Student: The target is inositol 2-dehydrogenase/D-chiro-inositol 3-dehydrogenase from Novipirellula artificiosorum.

Target sequence: MGDQANAPANDKITLATIGNGKMMGGSHLPHFVNMPEIQVVAVCDVDTNRRDEAKRIVDQAYGNGDCETYVDYHDILARDDIDAVAIGTPGHWHV

Starting minibinder: MLRAFLDEEGKVELVDENGSRELYDELSDSVKTLMSIIAYAIPRKYGDELYLEILGKTEDGKWVRLKVKFEDEKGEEEVIEFLLRNRN

Structure prediction before any mutation:
């Protein structure tokens, strides 16, 4: 039957993160997922622990498992459905 | 550079600090909306203001680069760069 789902994400902006260090992963990402105007759809990090934790934060906040993970940020940029990308800074990289 | 202030009601107010208002006014409505949502979403913790700098577009023109600066609880400057999809 015609069961094409309409997922109207038009009333939310879609966000992905690249670089999920202390501030991005510990403060900003939890904040973003609590904003009714934002849907976080993807997280990217070369570090497996940071990437896995970022996914858990997003999926736990939404009650699902839909957040995609990436190692290569070009895969984030290649998606057509992402409105904004937050790029974490290496704020403690001074040593 | 634009300064963004979050009042106690969570509204974003923009102040042109260095003549950046003209760059902002040339942005599409969709990018302006993305900027406002992002300025609202940054944690309002120990400062009411964020500094927003429009860095330009990516080479393919598909993204507007936005730098957001604010002070954390220790008084250290934090910087996040965003790419905002440039739809027209």
């Amino acid at each position: 039957m015609g069961d094409q789902a309409n997922a109207p994400a038009n009333d939310k902006i879609t966000l992905a993160t690249i670089g999920n260090g202390k501030m991005m992963g510990g403060s900003h990402l939890p904040h973003f997922v609590n904003m009714p105007e934002i849907q976080v759809v993807a997280v990217c990090d070369v570090d497996t622990n940071r990437r896995d934790e970022a996914k858990r934060i997003v999926d736990q906040a939404y009650g699902n498992g839909d957040c995609e993970t990436y190692v290569d940020y070009h895969d984030i940029l290649a998606r057509d459905d992402i409105d904004a990308v937050a790029i974490g800074t290496p704020g403690h990289w001074h040593v | 550079m634009l300064r963004a202030f979050l009042d106690e009601e969570g509204k974003v107010e923009l102040v042109d600090e260095n003549g950046s208002r003209e760059l902002y006014d040339e942005l599409s409505d969709s990018v302006k909306t993305l900027m406002s949502i992002i300025a609202y979403a940054i944690p309002r913790k120990y400062g009411d203001e964020l500094y927003l700098e429009i860095l330009g577009k990516t080479e393919d023109g598909k993204w507007v680069r936005l730098k957001v600066k604010f002070e954390d609880e220790k008084g250290e400057e934090e910087v996040i760069e965003f790419l905002l999809r440039n739809r027209n």

Tutor: All the structures and outcomes here are computed predictions, untested by experiment.

Student: The first design makes the binder replacements F70M and E78M. F70, on strand 4, grazes target H28, and E78, on strand 5, grazes target M23. What happens?

Tutor: Predicted affinity stays about level, so the start remains the parent sequence. M78 rests against M23, M70 has no lasting contact, and binder A41 gains a backbone hydrogen bond to target H31. These seem to be minor adjustments.

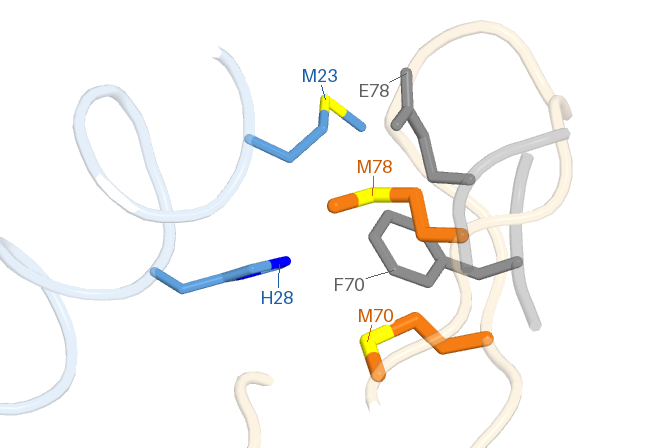
E78M and F70M near target M23 and H28, with old side chains gray, new ones orange and target residues blue. The close-ups each come from a single predicted structure, whose polar contacts are dashed; the discussion ignores those that don't recur across predictions.

Student: What about L34Q, V79I and F82Y? L34, on helix 2, contacts target I13 and D83. On strand 5, V79 skims target T89, while F82 lies against target F32 and A86.

Tutor: Predicted affinity falls sharply, and the design is dropped. It has no reliable binding position, so new contacts can't be read. Tyrosine's hydroxyl may fit poorly in the nonpolar site around F82, but no replacement is tested alone.

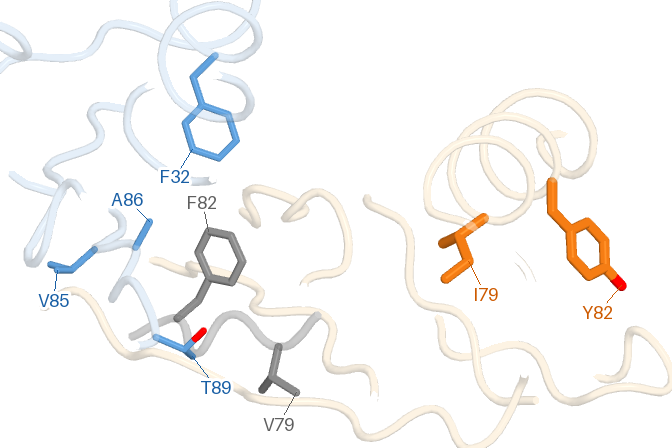
F82Y and V79I laid onto the earlier pose, with target F32, V85, A86 and T89.

Student: And F70T with K74T? F70 brushes target H28, and K74, in a loop, has no stable target contact.

Tutor: There is little change in predicted affinity, and neither is kept. Neither threonine engages the target, though binder I42 now meets target F32 and binder E78 meets target M23. The ring at 70 appears dispensable.

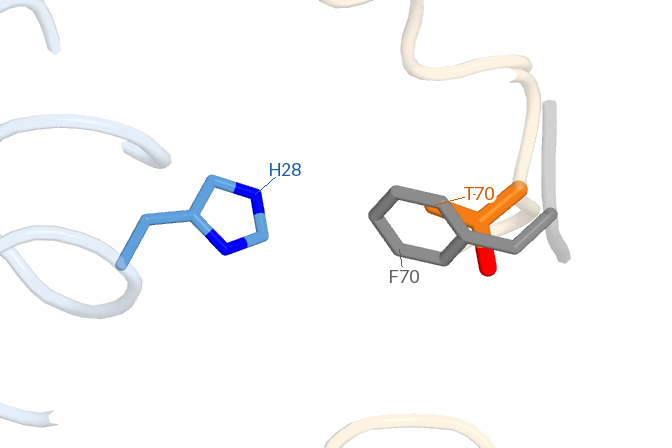
F70T beside target H28.

Student: How do G19S and K45F fare? Neither loop residue G19 nor K45, on helix 2, has a regular partner on the target.

Tutor: Predicted affinity rises, and both enter the parent sequence. The binder shifts, and F45 settles against target H31, N34, M35 and P36. Binder Y46 gains hydrogen bonds to target H28 and H31, while binder R87 loses its bond to the backbone of target D80. A ring covering that patch is the likely benefit, since S19 makes no lasting contact, but the replacements aren't separated.

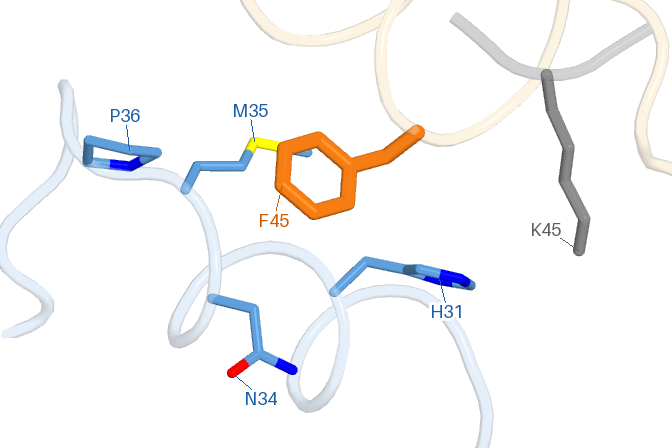
K45F with target H31, N34, M35 and P36, the old binder laid onto the new pose.

Student: On that same helix come I37R and I42F. I37 contacts target I13 and E37, and I42 only just reaches target M35.

Tutor: The pair raises predicted affinity and joins the parent sequence. R37 lies along target K12 and I13, and F42 meets target F32 and M35. Binder Y46 also gains M35 and I80 gains F32, while E78 leaves target H28. Fuller nonpolar packing around F32 and M35 may explain the gain, though either replacement could contribute.

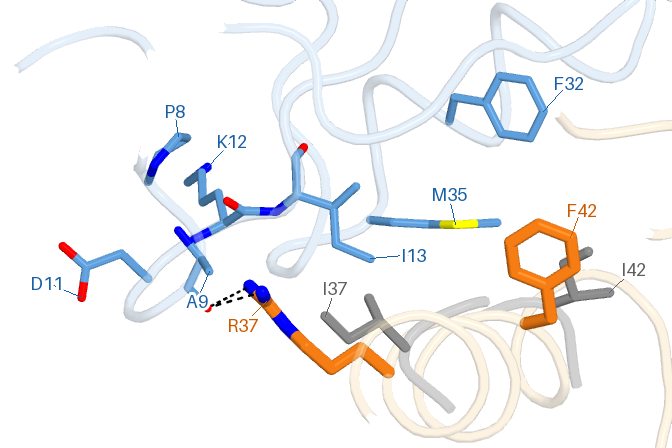
I37R and I42F with target K12, I13, F32 and M35.

Student: What do P43I, K57T and E78Q do? In this parent sequence, P43 on helix 2 and K57 on strand 3 have no consistent target contact, and E78 grazes target M23.

Tutor: Again predicted affinity rises, and all three carry forward. Q78 leans on target H28, while I43 and T57 stay out of contact. Binder R37 loses target K12, and binder Y46 loses H28. Removing a proline might steady the helix, but the contacts don't clearly explain the result.

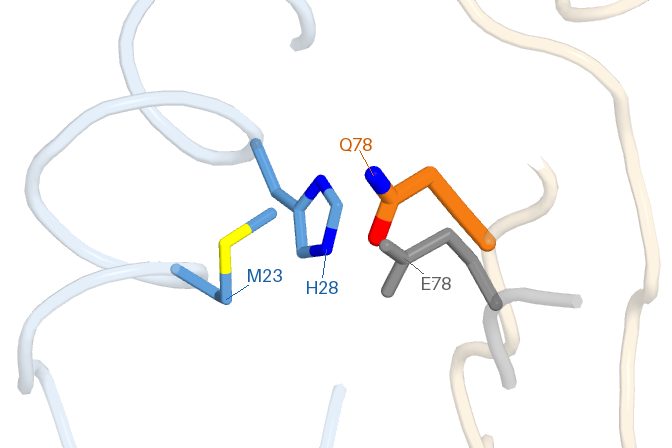
E78Q near target M23 and H28.

Student: Suppose T57K and Q78E reverse two of those, with L66I on strand 4. Of the old residues, only Q78 contacts the target, at H28.

Tutor: Predicted affinity hardly moves, so the parent sequence stands. E78 also reaches H28, and K57 and I66 stay clear of the target. This points toward P43I as the source of the previous gain, although L66I clouds the comparison.

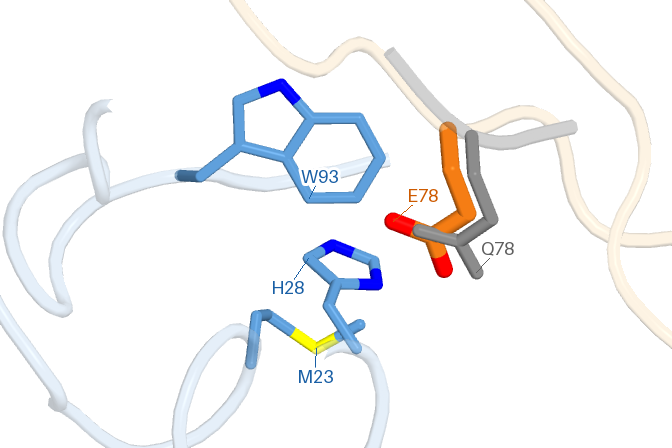
Q78E with target M23, H28 and W93.

Student: What of Y46F and I80V? Y46 hydrogen-bonds to target H31 and lies against it and M35. I80, on strand 5, touches target H28 and F32.

Tutor: They leave predicted affinity much the same and aren't adopted. F46 keeps only its packing with H31, V80 keeps only H28, and binder Q78 loses H28. Binder E73 now hydrogen-bonds to H31, perhaps compensating for the missing hydroxyl.

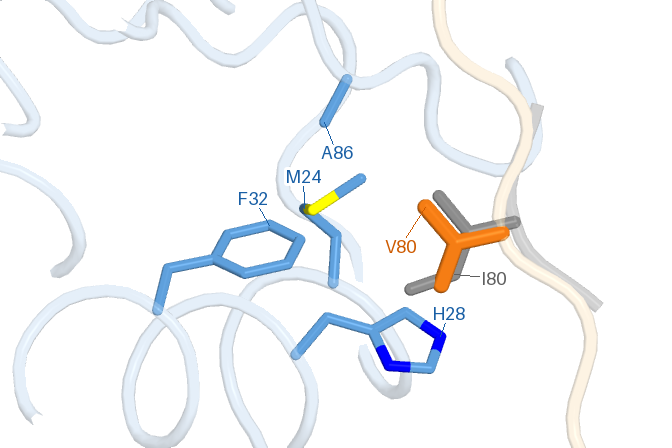
I80V with target M24, H28, F32 and A86.

Student: Take R37A, E59I and E73H. R37 contacts target I13 and hydrogen-bonds to the backbone of target D11. In the binder's loops, E59 has no regular partner and E73 skims target H31.

Tutor: Predicted affinity holds steady, as does the parent sequence. A37 still touches I13, I59 grazes target L77, and H73 has no lasting contact. Arginine seems unnecessary, which suggests that I42F mattered more when the two arrived together.

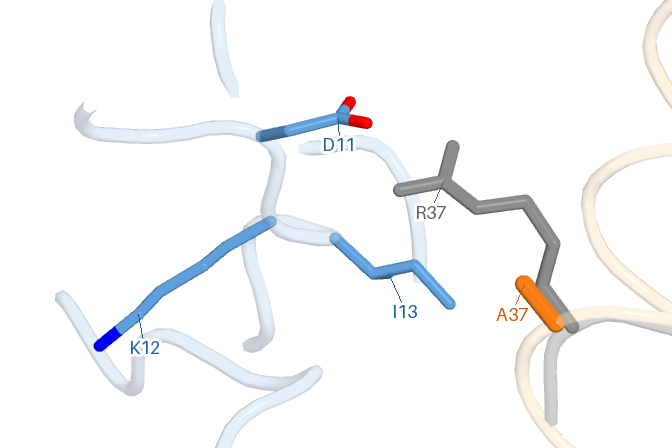
R37A with target D11, K12 and I13.

Student: How about Q78R and L84M, both on strand 5? Q78 rests on target H28, and L84 lightly touches target D83 and A84.

Tutor: No clear change in predicted affinity follows, and neither is retained. R78 spans target M23 and H28, while M84 only brushes D83. Position 78 apparently accepts either charge.

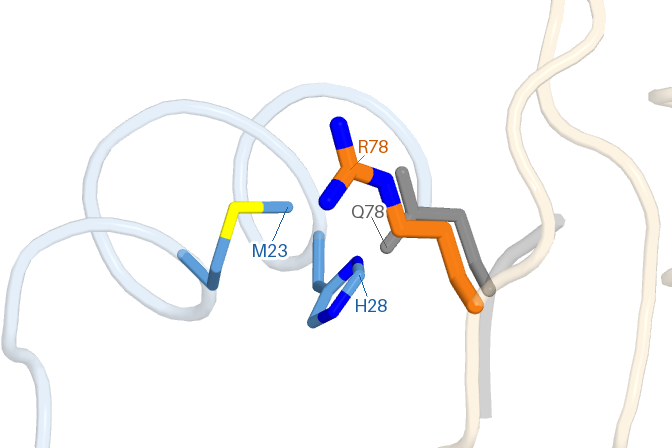
Q78R with target M23 and H28.

Student: And F45M with E81S? F45 covers target H31, N34 and M35. E81, on strand 5, forms a backbone-to-backbone hydrogen bond with target I87.

Tutor: Predicted affinity is similar, so the parent sequence stays. M45 covers the same residues, and S81 keeps the bond, which needs no particular side chain. Binder Y46 loses target M35 and its H31 hydrogen bond, and binder L83 loses side-chain contact with target V85. Methionine's bulk seems an adequate substitute for the ring.

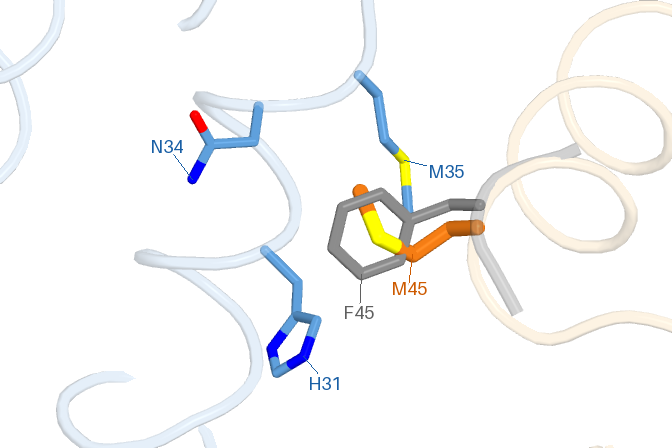
F45M with target H31, N34 and M35.

Student: What if Q78R comes with R65L? Q78 contacts target H28, while R65, on strand 4, has no stable target contact.

Tutor: This also leaves predicted affinity about level and is set aside. R78 again spans target M23 and H28, L65 reaches target V95, and binder L83 trades target V85 for W93. Extra nonpolar contact evidently doesn't guarantee a gain.

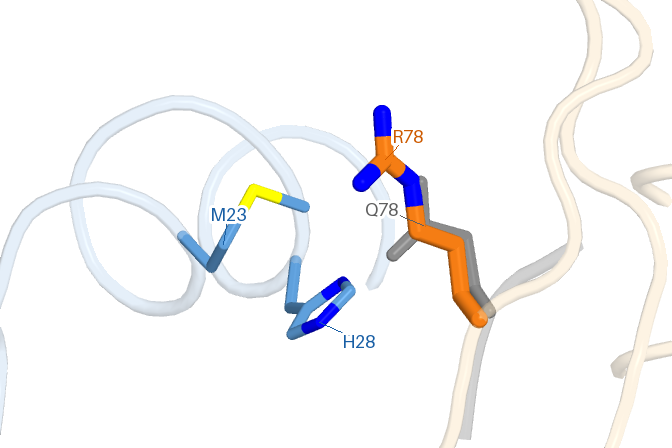
Q78R beside target M23 and H28.

Student: Consider F45H, Y46F and V79S. F45 contacts target H31, N34 and M35, Y46 contacts H31 and M35 and hydrogen-bonds to H31, and V79 now has no regular partner.

Tutor: Predicted affinity is essentially unchanged, and none carries forward. H45 and F46 preserve the packing, and H45 and binder E73 hydrogen-bond to H31. S79 grazes target H28, which binder Q78 loses. A polar ring seems to serve at 45 too, and Y46's hydroxyl again looks replaceable.

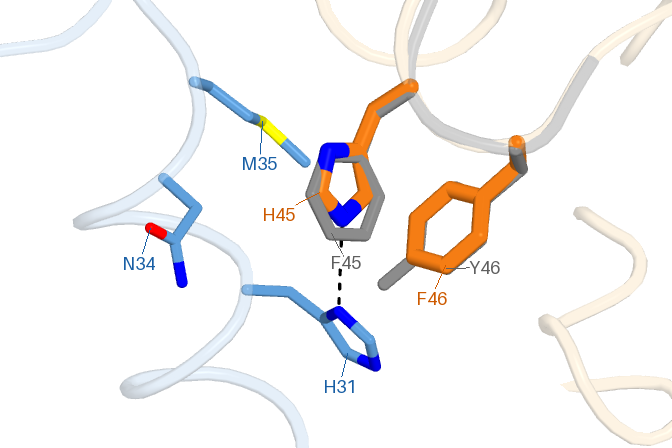
F45H and Y46F with target H31, N34 and M35.

Student: What about E81D and F82I? E81 bonds to target I87 through their backbones, and F82 sits against target L15, F32 and A86.

Tutor: The parent sequence stays, with predicted affinity much the same. D81 keeps the backbone bond, while I82 retains only A86. Binder I38 gains target I13, and binder A41 gains target I38, possibly compensating. A smaller nonpolar side chain appears tolerable at 82.

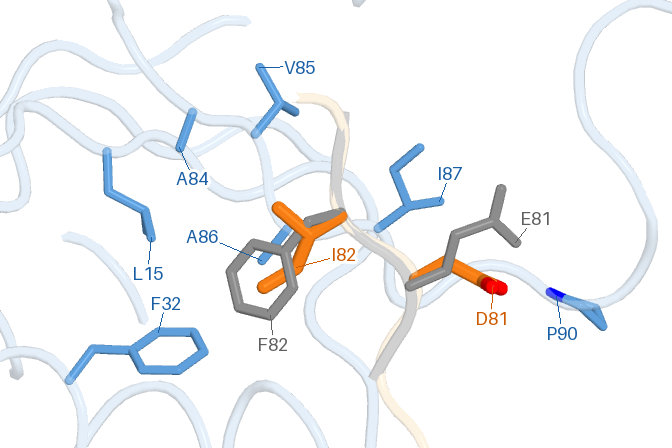
F82I and E81D with target L15, F32, A86 and I87.

Student: How do L34I, R37I and E73M compare? L34 touches target I13 and D83, R37 touches I13 and bonds to target D11's backbone, and E73 brushes target H31.

Tutor: Predicted affinity neither rises nor falls appreciably, so they aren't kept. I34 preserves leucine's contacts, I37 rests on D11 and I13 without the bond, and M73 has no lasting contact. Binder I38 gains I13, and binder R44 forms a salt bridge with target E37. This stretch of helix looks accommodating.

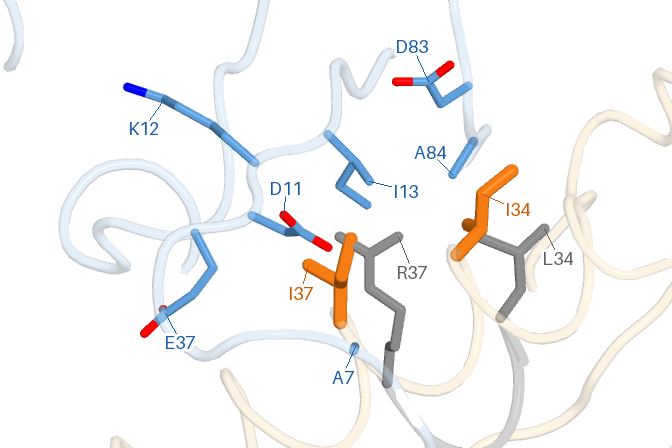
R37I and L34I with target D11, I13 and D83.

Student: And A41K with E73Y? A41, on helix 2, lies against target M35 and E37, and E73 skims target H31.

Tutor: Predicted affinity falls, and the design is discarded. K41 touches E37 but loses M35, and Y73 rests on H31. Binder Y40 loses E37, and binder R87 loses its hydrogen bond to target D80's backbone. Lysine may be too long for alanine's space, despite the nearby acid, though Y73 could share responsibility.

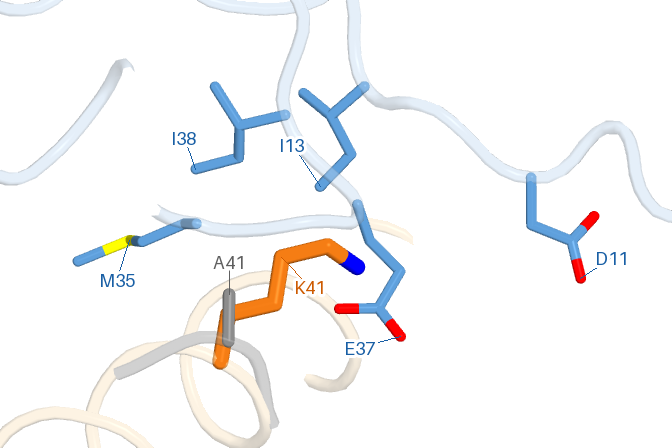
A41K with target M35, E37 and I38.

Student: What happens with L34D, R37Y and E59V? L34 contacts target I13 and D83, R37 engages target I13 and D11's backbone, and E59 has no consistent contact.

Tutor: Predicted affinity stays roughly where it is, and the parent sequence remains. D34 sits near the like-charged D83, and V59 stays clear. Y37 keeps the D11 bond and spreads over target A7, P8, I13 and E37. Binder I38, R44 and L84 gain target I13, E37 and A84, respectively. These additions may offset the repulsion, or position 34 may simply matter little.

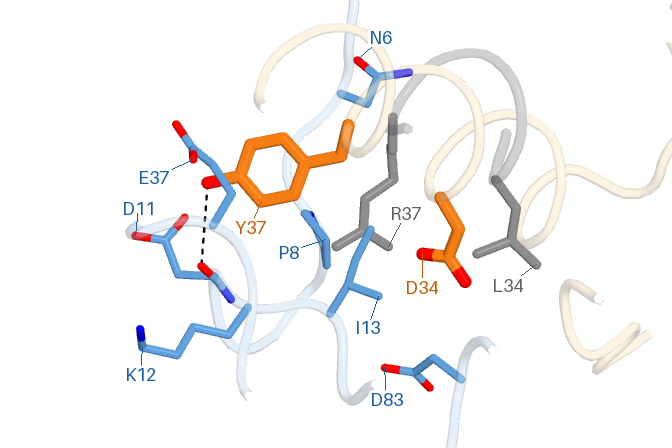
R37Y and L34D with target P8, D11, I13, E37 and D83.

Student: Suppose R37Y comes with A41R and F45S. R37 meets target D11 and I13, A41 meets target M35 and E37, and F45 covers target H31, N34 and M35.

Tutor: Here predicted affinity falls, so none is adopted. Y37 touches target A7, I13 and E37 and bonds to target P36's backbone. R41 contacts M35 and P36, while S45 merely grazes M35. Binder Y40 loses E37, and Y46 loses M35. Since R37Y is tolerated in the previous design, crowding at 41 or lost coverage at 45 is the likelier cause.

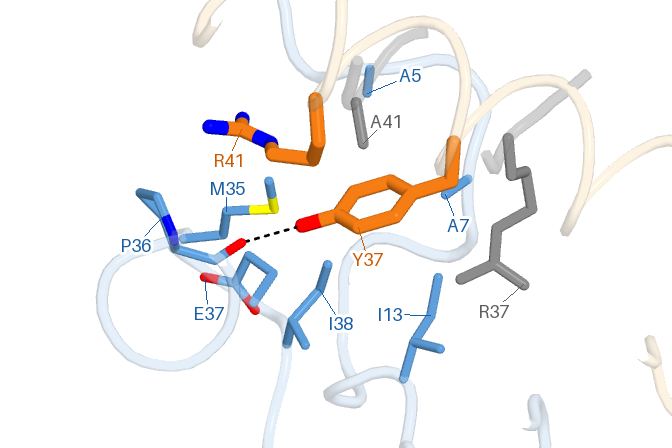
R37Y and A41R with target A7, I13, M35, P36 and E37.

Student: What about I38L, Q78N and R85Y? I38, on helix 2, brushes target I13 and A84, and Q78 touches target H28. R85, on strand 5, contacts target D80 and D83 and hydrogen-bonds to the backbones of target R79, I82 and D83.

Tutor: Predicted affinity shows no real change, and the parent sequence stays. L38 meets I13, which binder L34 loses, and N78 keeps H28. Binder A41 and L84 gain target I38 and A84, respectively. Y85 loses the R79 and I82 bonds but keeps the packing and the backbone bond to D83, which may be enough.

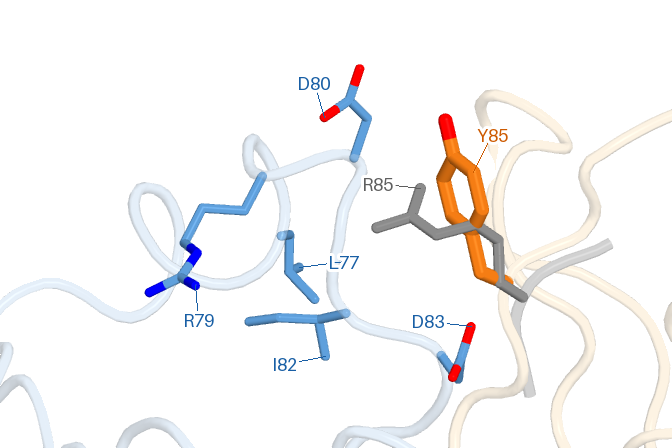
R85Y with target R79, D80, I82 and D83.

Student: Which design is best overall?

Tutor: The one carrying G19S, I37R, I42F, P43I, K45F, K57T and E78Q. Its predicted affinity is far above the start's, and its interface is modelled with confidence.

Final sequence: MLRAFLDEEGKVELVDENSSRELYDELSDSVKTLMSRIAYAFIRFYGDELYLEILGTTEDGKWVRLKVKFEDEKGEEQVIEFLLRNRN

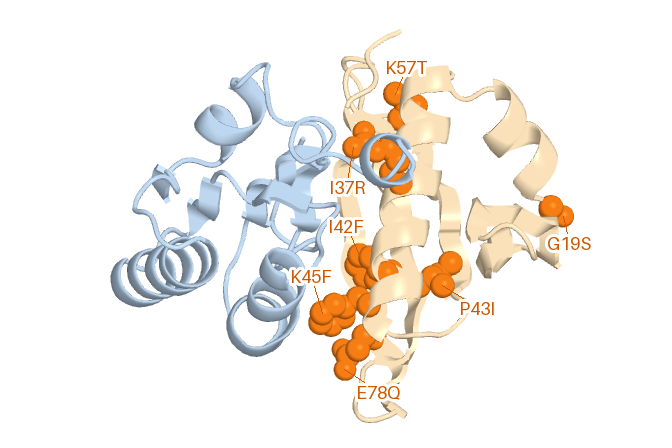
The final complex, with the target pale blue, the binder pale orange and side chains that differ from the start as orange spheres.

Student: So what does this target want from a binder?

Tutor: The predictions favor a strand and a helix working together. Binder positions 81, 83 and 85 pair through their backbones with target I87, V85 and D83, and the side chains at 81 and 85 can vary. Nonpolar residues flank that pairing: binder I80 and F82 against target F32, and binder W63 and L83 against target V85, though those last two are never varied.

On helix 2, the predictions favor bulk over target H31, F32 and M35: phenylalanine at 42, phenylalanine, methionine or histidine at 45, and an aromatic ring at 46. Isoleucine at 43 accompanies a gain without a lasting target contact, while binder positions 37 and 78 accept varied chemistry.

The predictions argue against long, positively charged residues at 41, serine at 45, and the combination of L34Q, V79I and F82Y. Each warning comes from replacements made together, so the individual causes remain inferences.